Nanobody substitutions against an Actinomycetes DUF1036 protein

The nanobody covers a patch of strands and adjoining loops on a DUF1036 domain-containing protein from an Actinomycetes bacterium. The surface mixes aromatic, aliphatic and sulfur-containing side chains with several acidic ones.

Target sequence: MGLYFKNATVSPIWVIYGYESPGCEGGVDWAKKGWYQIMPASTVKVWSGWAGGDCWMYYAEDDFGHVWAGPYNTFVPWSNFDWCWNTASTSGKNIGMKIFCLDWDTMDHTKILTL

Starting nanobody sequence: DVQLVESGGGLVQAGGSLRVSCAASGRTLIIFATGWFRQAPGKEREFVAAIRRSDGSTYYADSVKGRFTISRDSAKNTVYLQMNSLKPEDTAVYYCAADSNPLITLRQFAKDPDYWGQGTQVTVSS

A model of the two together, with the target as the first chain:
């Protein structure tokens, strides 16, 4: 069981993901967590529970200017973190996340990152 | 896509109660807030009440606070508006609305939701 990201590219990818977190500080019931480094052809587990019946967000980048980005903007630090969505600091950047939603009967899911 | 279908409208005496329902179908997992607006003849559509999916928190227009209650049955993708102590000025077409923004606040929902139902008529007689 769980949520996974697979790097189907030839370069390392760094991933952050967003998850629903009811009651999180800052008035938005989402949290964000990263960074997960995924080597080429490798898969990383980011969440251990049942993946279905929820929506998930993510952002990813490599060192060569490729991004996996979407319209849901948030601030993320350069270091590893597990923050409420509206948490920000002076050391990091703004990025936009993509969203995907999984049917309730999906026990686990792998988001495959390709170019 | 998302479809919203209202039901339960009708004629009721002043001081009475009525419950309207909104059934969502289609890609309902993308709905993060649901609520009600109403439009009386010759007036602009106005916000009534909303509920947020994530925590079930609610937000009401001042004109209905204490009289109306929004609730949900997540097993059926249905949102309810219980209207008590009805007044003739509550007469309107009641529209269900929903929003697909995962970061939605209920105050933003009250301004511009992105999915709408067809409406159900509520008439309060004196």
């Amino acid at each position: 069981m769980g949520l996974y990201f697979k790097n189907a590219t030839v370069s390392p990818i760094w991933v952050i993901y967003g998850y629903e977190s009811p009651g999180c500080e800052g008035g938005v019931d989402w949290a964000k967590k990263g960074w997960y480094q995924i080597m080429p052809a490798s898969t990383v587990k980011v969440w251990s529970g049942w993946a279905g019946g929820d929506c998930w967000m993510y952002y990813a980048e490599d060192d060569f200017g490729h991004v996996w980005a979407g319209p849901y903007n948030t601030f993320v630090p350069w270091s590893n973190f597990d923050w409420c969505w509206n948490t920000a600091s002076t050391s990091g950047k703004n990025i936009g996340m993509k969203i995907f939603c999984l049917d309730w009967d999906t026990m686990d899911h792998t988001k495959i990152l390709t170019l | 896509d998302v479809q919203l279908v209202e039901s339960g409208g009708g004629l009721v005496q002043a001081g009475g109660s009525l419950r309207v329902s909104c059934a969502a179908s289609g890609r309902t997992l993308i709905i993060f807030a649901t609520g009600w607006f109403r439009q009386a003849p010759g007036k602009e559509r106005e916000f009534v009440a909303a509920i947020r999916r994530s925590d079930g928190s609610t937000y009401y227009a001042d004109s209905v606070k204490g009289r109306f209650t929004i609730s949900r049955d997540s097993a059926k993708n249905t949102v309810y508006l219980q209207m008590n102590s009805l007044k003739p000025e509550d007469t309107a077409v009641y529209y269900c609305a929903a929003d697909s923004n995962p970061l939605i606040t209920l105050r933003q929902f009250a301004k511009d939701p992105d999915y709408w139902g067809q409406g159900t008529q509520v008439t309060v007689s004196s």

All structures and outcomes here reflect how a predictive model sees the interface, and none is measured. Numbering runs sequentially along each chain and follows no antibody scheme.

At the start, the binder's CDR3 places Pro102 against target Trp30, Met57, Tyr72 and Ile99, with Leu103 alongside. In CDR1, binder Phe32 rests on target Trp30 and Cys55, and binder Leu29 on target Gly53. In CDR2, binder Arg52 and Arg53 form salt bridges with target Asp29 and Glu20, respectively. Each design is made from the best so far, called the parent, and compared with it.

Design 1, I30Y/L103F, is predicted to strengthen binding greatly. In CDR1, Ile30 only grazes target Cys101, whereas Tyr30 lies against target Phe100 and Cys101 and hydrogen bonds to the Cys101 backbone. In CDR3, Phe103 keeps the leucine's contacts with target Trp30, Tyr72 and Trp85 and adds Met57. Binder Leu29 also gains contact with target Asp103. The larger rings probably fill these mostly nonpolar sites better, though this design cannot divide the credit between them. Both substitutions are carried forward.

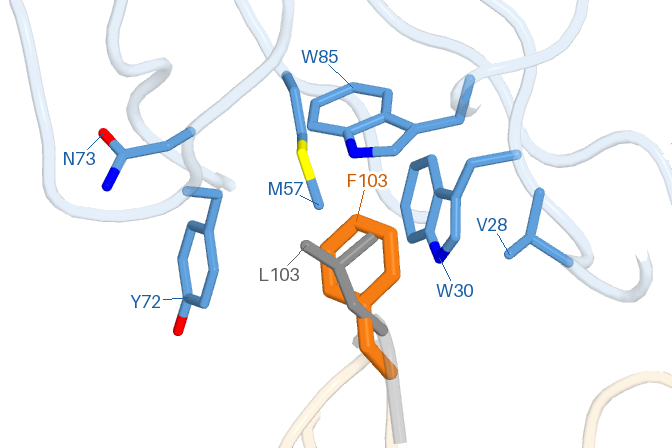
L103F among target Val28, Trp30, Met57, Tyr72 and Trp85, with the old side chain in gray, the new one in orange and target residues in blue. Dashes in these pictures mark polar contacts in a single prediction; the text counts only contacts that most of the models share.

Design 2, L29H/Y30K, is a much poorer predicted binder. In the parent's CDR1, Leu29 lies along target Cys101, Leu102 and Asp103, next to the Tyr30 ring and its hydrogen bond. The variant cannot be placed reliably on the target, so its contacts are unknown. Trading nonpolar surface for polar and charged groups may undo the packing of this loop. The parent stays.

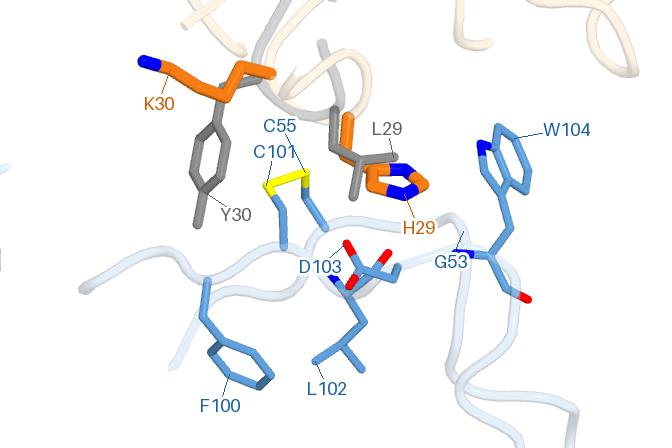
L29H/Y30K with target Gly53, Cys55 and the stretch from Phe100 to Trp104.

Design 3 carries L29H/Y30Q, and predicted affinity is much lower. Again no trustworthy bound arrangement emerges to compare with the parent's contacts around target Cys101. Glutamine is neutral, so the lysine's charge is unlikely to be the whole explanation for design 2. Both variants share binder His29 and lack Tyr30, and either feature could be responsible. Neither substitution is kept.

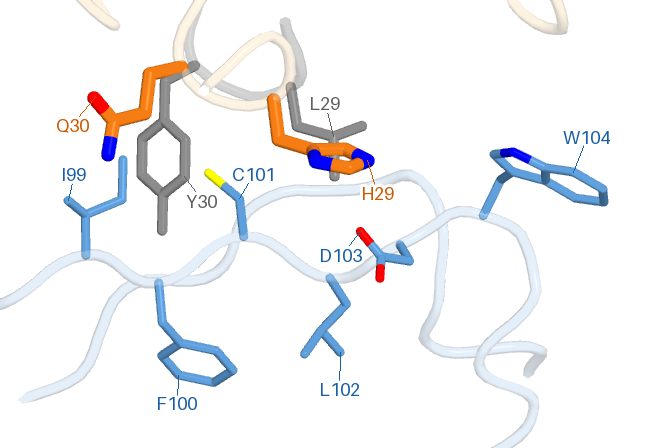
L29H/Y30Q with the target segment from Ile99 to Trp104.

Design 4, L29F, is predicted to weaken binding. The phenylalanine in CDR1 still touches target Asp103 and reaches Trp104, but it gives up the leucine's contacts with target Cys101 and Leu102. Hydrophobicity alone seems insufficient here, and a branched side chain may fit against the strand better than a flat ring. Leu29 is retained.

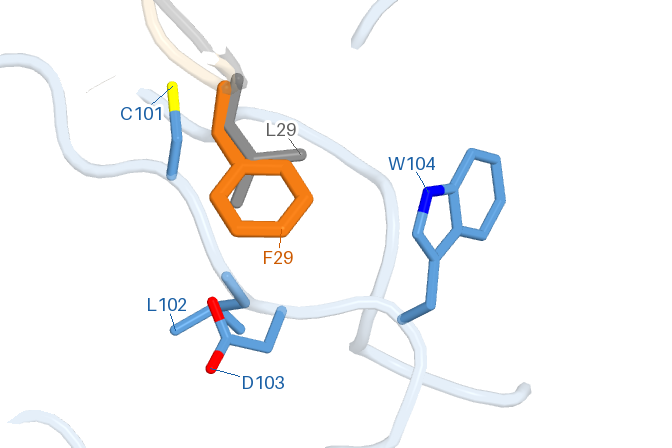
L29F beside target Cys101, Leu102, Asp103 and Trp104.

With Y30R, design 5 has weaker predicted binding. Binder Arg30 stays against target Cys101 and makes a hydrogen bond to target Tyr72, but the tyrosine's packing with target Phe100 and its bond to the Cys101 backbone are gone. The new polar contact apparently does not repay those losses, and the parent is unchanged.

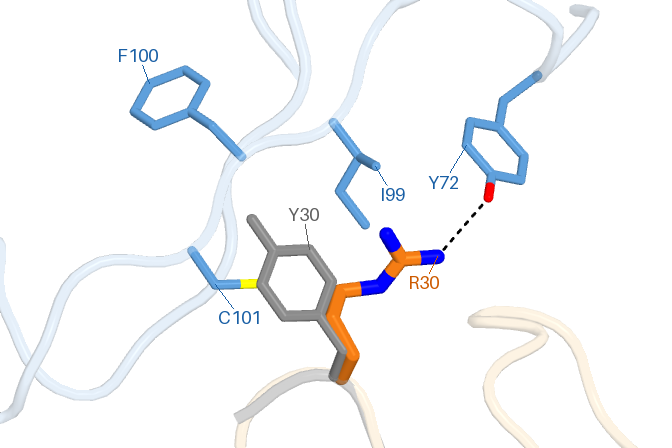
Y30R with target Tyr72, Ile99, Phe100 and Cys101.

Design 6, R52F/R53Q, is predicted to be strongly deleterious. The parent's CDR2 arginines pair with target Asp29 and Glu20, while the variant has no dependable position on the target. Neither replacement can form a salt bridge, and removing so much positive charge opposite an acidic patch is a plausible cause. The paired change does not show whether either arginine is needed individually. It is set aside.

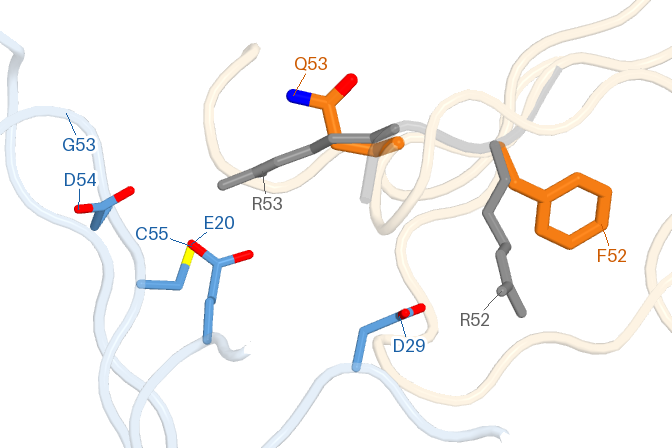
R52F/R53Q laid onto the parent's pose, with target Glu20, Asp29, Gly53, Asp54 and Cys55.

Design 7 makes the substitution Y30F, and predicted affinity is lower. Without the hydroxyl, binder Phe30 cannot hydrogen bond to the backbone of target Cys101. It still touches that residue but leaves target Phe100. Nearby, binder Phe32 loses target Ile99, and binder Leu29 picks up target Gly53. The hydroxyl may therefore both supply a bond and hold the ring and its loop in place. Tyr30 stays.

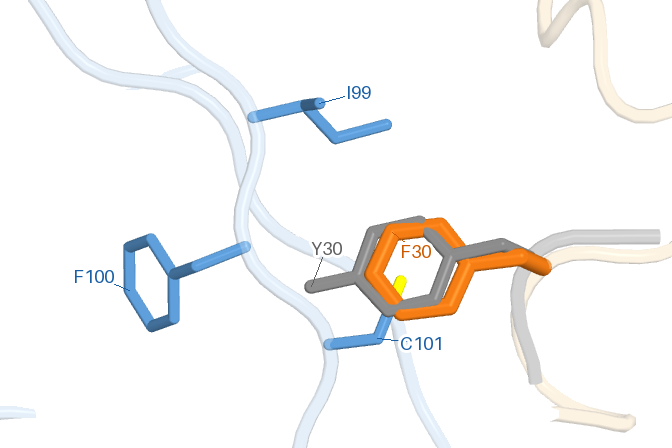
Y30F next to target Ile99, Phe100 and Cys101.

Design 8, S54M, is a better predicted binder. In CDR2, Ser54 touches target Asp29 and hydrogen bonds to it. Met54 gives up the bond, keeps the contact and extends to target Glu20 and Trp30. The long, flexible side chain probably buries enough surface to outweigh a hydrogen bond for which water can compete. This design becomes the parent.

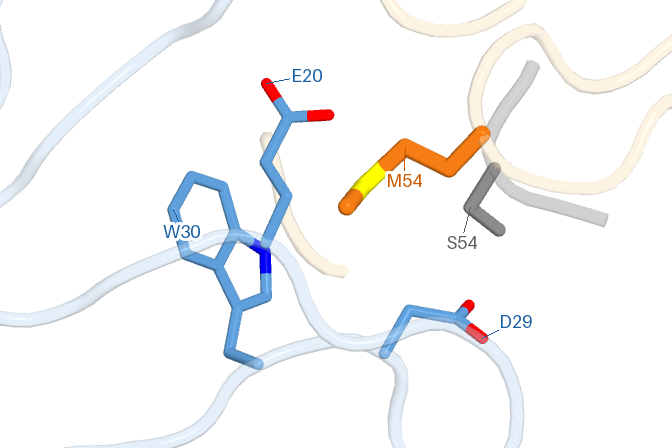
S54M with target Glu20, Asp29 and Trp30.

Design 9, R52E/F103V, is predicted to weaken binding. In CDR2, Glu52 replaces the salt bridge to target Asp29 with a negative charge close to that carboxylate. In CDR3, Val103 keeps target Trp30 and Trp85 and touches Val28, but lacks the phenylalanine's reach to Met57 and Tyr72. Repulsion and a less well filled hydrophobic site could each contribute, and neither substitution is carried forward.

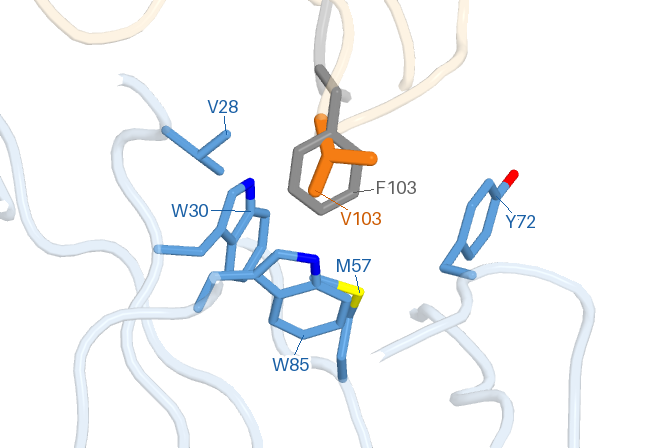
F103V among target Val28, Trp30, Met57, Tyr72 and Trp85.

For design 10, Y30P, predicted binding is much weaker. Binder Pro30 touches target Cys101 but loses Phe100 and the backbone hydrogen bond, and binder Leu29 comes away from target Cys101 and Asp103. New hydrogen bonds join binder Arg53 to the backbone of target Gly53, and the backbone of binder Ala75 to target Trp104. These shifts suggest that the nanobody settles differently without the tyrosine, with proline's rigid backbone possibly adding strain. The parent stands.

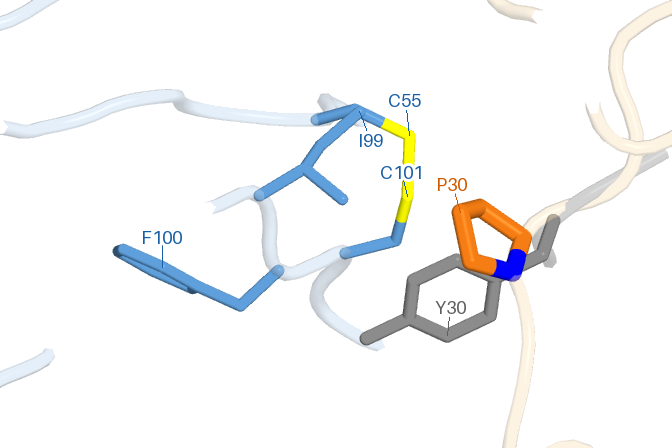
Y30P with target Cys55, Ile99, Phe100 and Cys101.

Design 11, L29S/Y30S, is a poorer predicted binder. Binder Ser29 trades the leucine's packing for contact with target Gly53 and a hydrogen bond to the backbone of target Leu102. Binder Ser30 retains only contact with target Cys101, and binder Phe32 loses target Ile99. Small polar side chains seem unable to cover this strand as the larger pair does, so the design is dropped.

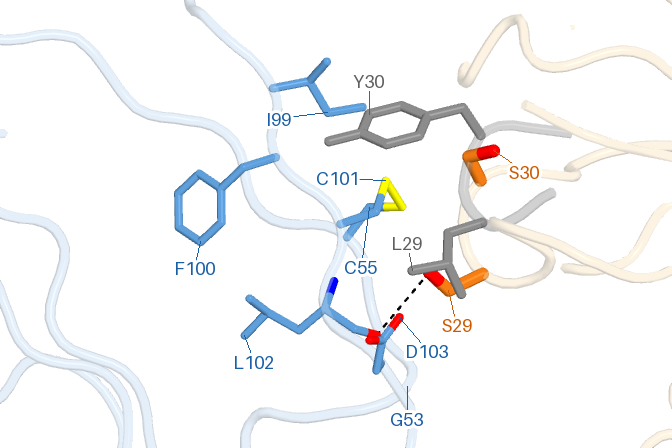
L29S/Y30S with target Gly53, Cys55 and the stretch from Ile99 to Asp103.

Design 12, R52Y, is predicted to be beneficial. In CDR2, the salt bridge to target Asp29 gives way to a tyrosine that both hydrogen bonds to that residue and rests against it. Binder Asp55 is no longer close to the like charge of target Asp29 and now touches target Pro22. Position 52 evidently needs no positive charge, and the gain may come from added packing together with reduced repulsion. Tyr52 joins the parent.

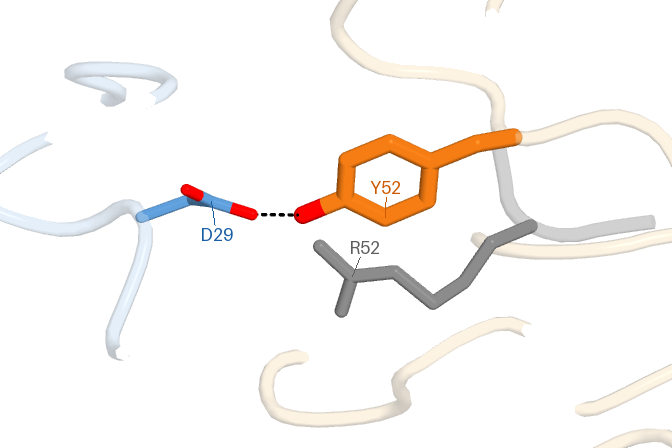
R52Y beside target Asp29.

Design 13 combines R107E/D112N, and predicted affinity is lower. Neither CDR3 position has a consistent contact with the target before or after the change. In CDR2, however, Tyr52 loses its packing against target Asp29, and binder Asp55 leaves target Pro22 and again lies near Asp29. The effect appears indirect, and the contacts do not explain how it arises. The parent is kept.

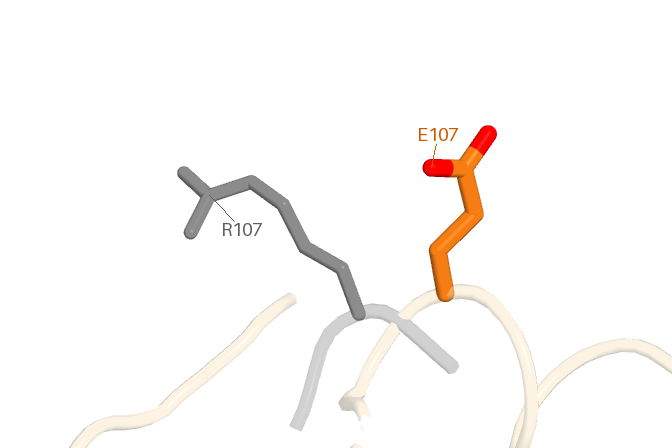
R107E, with no target residue near enough to be drawn.

Design 14, Y30I, is predicted to weaken binding greatly. The parent's tyrosine spans target Ile99, Phe100 and Cys101, whereas isoleucine touches only Cys101 and offers no side-chain hydrogen bond. As with proline, binder Leu29 loses target Cys101 and Asp103, while binder Arg53 bonds to the backbone of target Gly53. Because this substitution restores the starting residue on its own, it supports a substantial role for Tyr30 in the gain of design 1. The tyrosine remains.

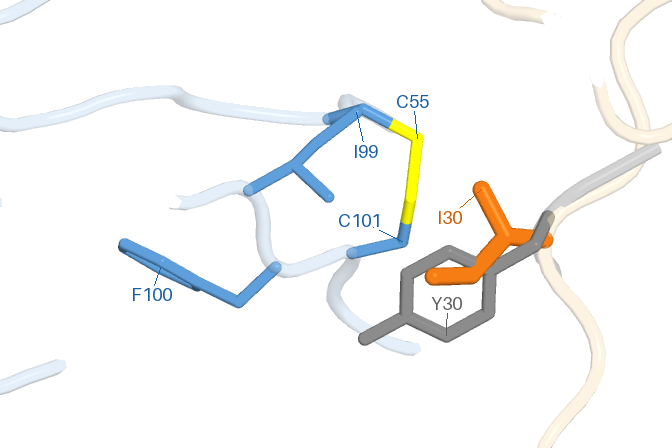
Y30I with target Cys55, Ile99, Phe100 and Cys101.

Design 15, Q108S/D114E, is predicted to be about neutral. Neither the old nor the new residues at these CDR3 positions engage the target consistently. One stays polar and the other acidic, which fits the lack of a clear effect. The parent is not replaced.

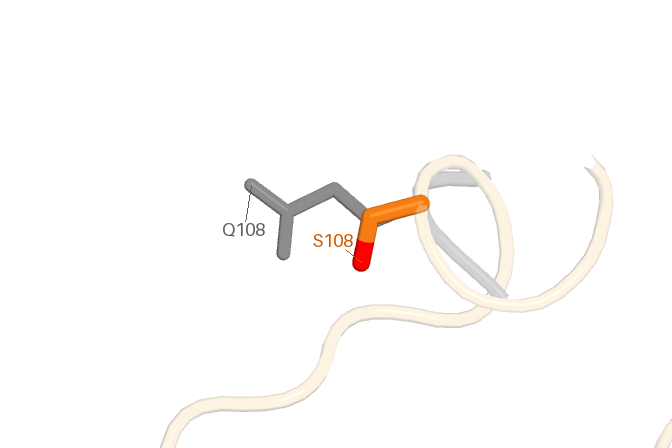
Q108S, with no target residue close enough to appear.

The best design overall is design 12, which carries I30Y/R52Y/S54M/L103F. It is a much better predicted binder than the starting nanobody, and its interface is modelled with confidence.

Final nanobody sequence: DVQLVESGGGLVQAGGSLRVSCAASGRTLYIFATGWFRQAPGKEREFVAAIYRMDGSTYYADSVKGRFTISRDSAKNTVYLQMNSLKPEDTAVYYCAADSNPFITLRQFAKDPDYWGQGTQVTVSS

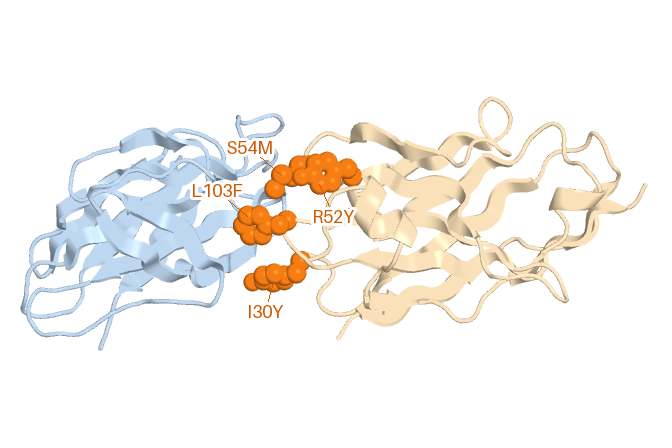
The whole final complex, with the target in pale blue, the binder in pale orange and the side chains that differ from the start as orange spheres.

In CDR1, the predictions favor tyrosine at binder position 30, where its ring covers target Ile99 to Cys101 and its hydroxyl bonds to the backbone. Phenylalanine and arginine each lower predicted affinity there, and proline and isoleucine lower it greatly. Leucine is preferred to phenylalanine at position 29, and making both positions polar is disfavored. Binder Phe32, never varied, adds packing against target Trp30, Cys55 and Ile99.

In CDR3, the favored design covers the hydrophobic cluster of target Trp30, Met57, Tyr72 and Trp85 with binder Pro102 and Phe103, and the proline's backbone hydrogen bonds to target Trp30. A large aromatic side chain appears to suit position 103, although it is only ever changed alongside another residue, and the proline is untested.

In CDR2, facing the acidic patch, the predictions favor a tyrosine at position 52 that can pack against and hydrogen bond to target Asp29, and a long nonpolar methionine at position 54. Binder Arg53 keeps its salt bridge with target Glu20, though its separate contribution is unknown. The predictions argue against negative charge near target Asp29 and against removing both CDR2 arginines as in R52F/R53Q. The substitutions tried outside the contact surface bring no predicted gain.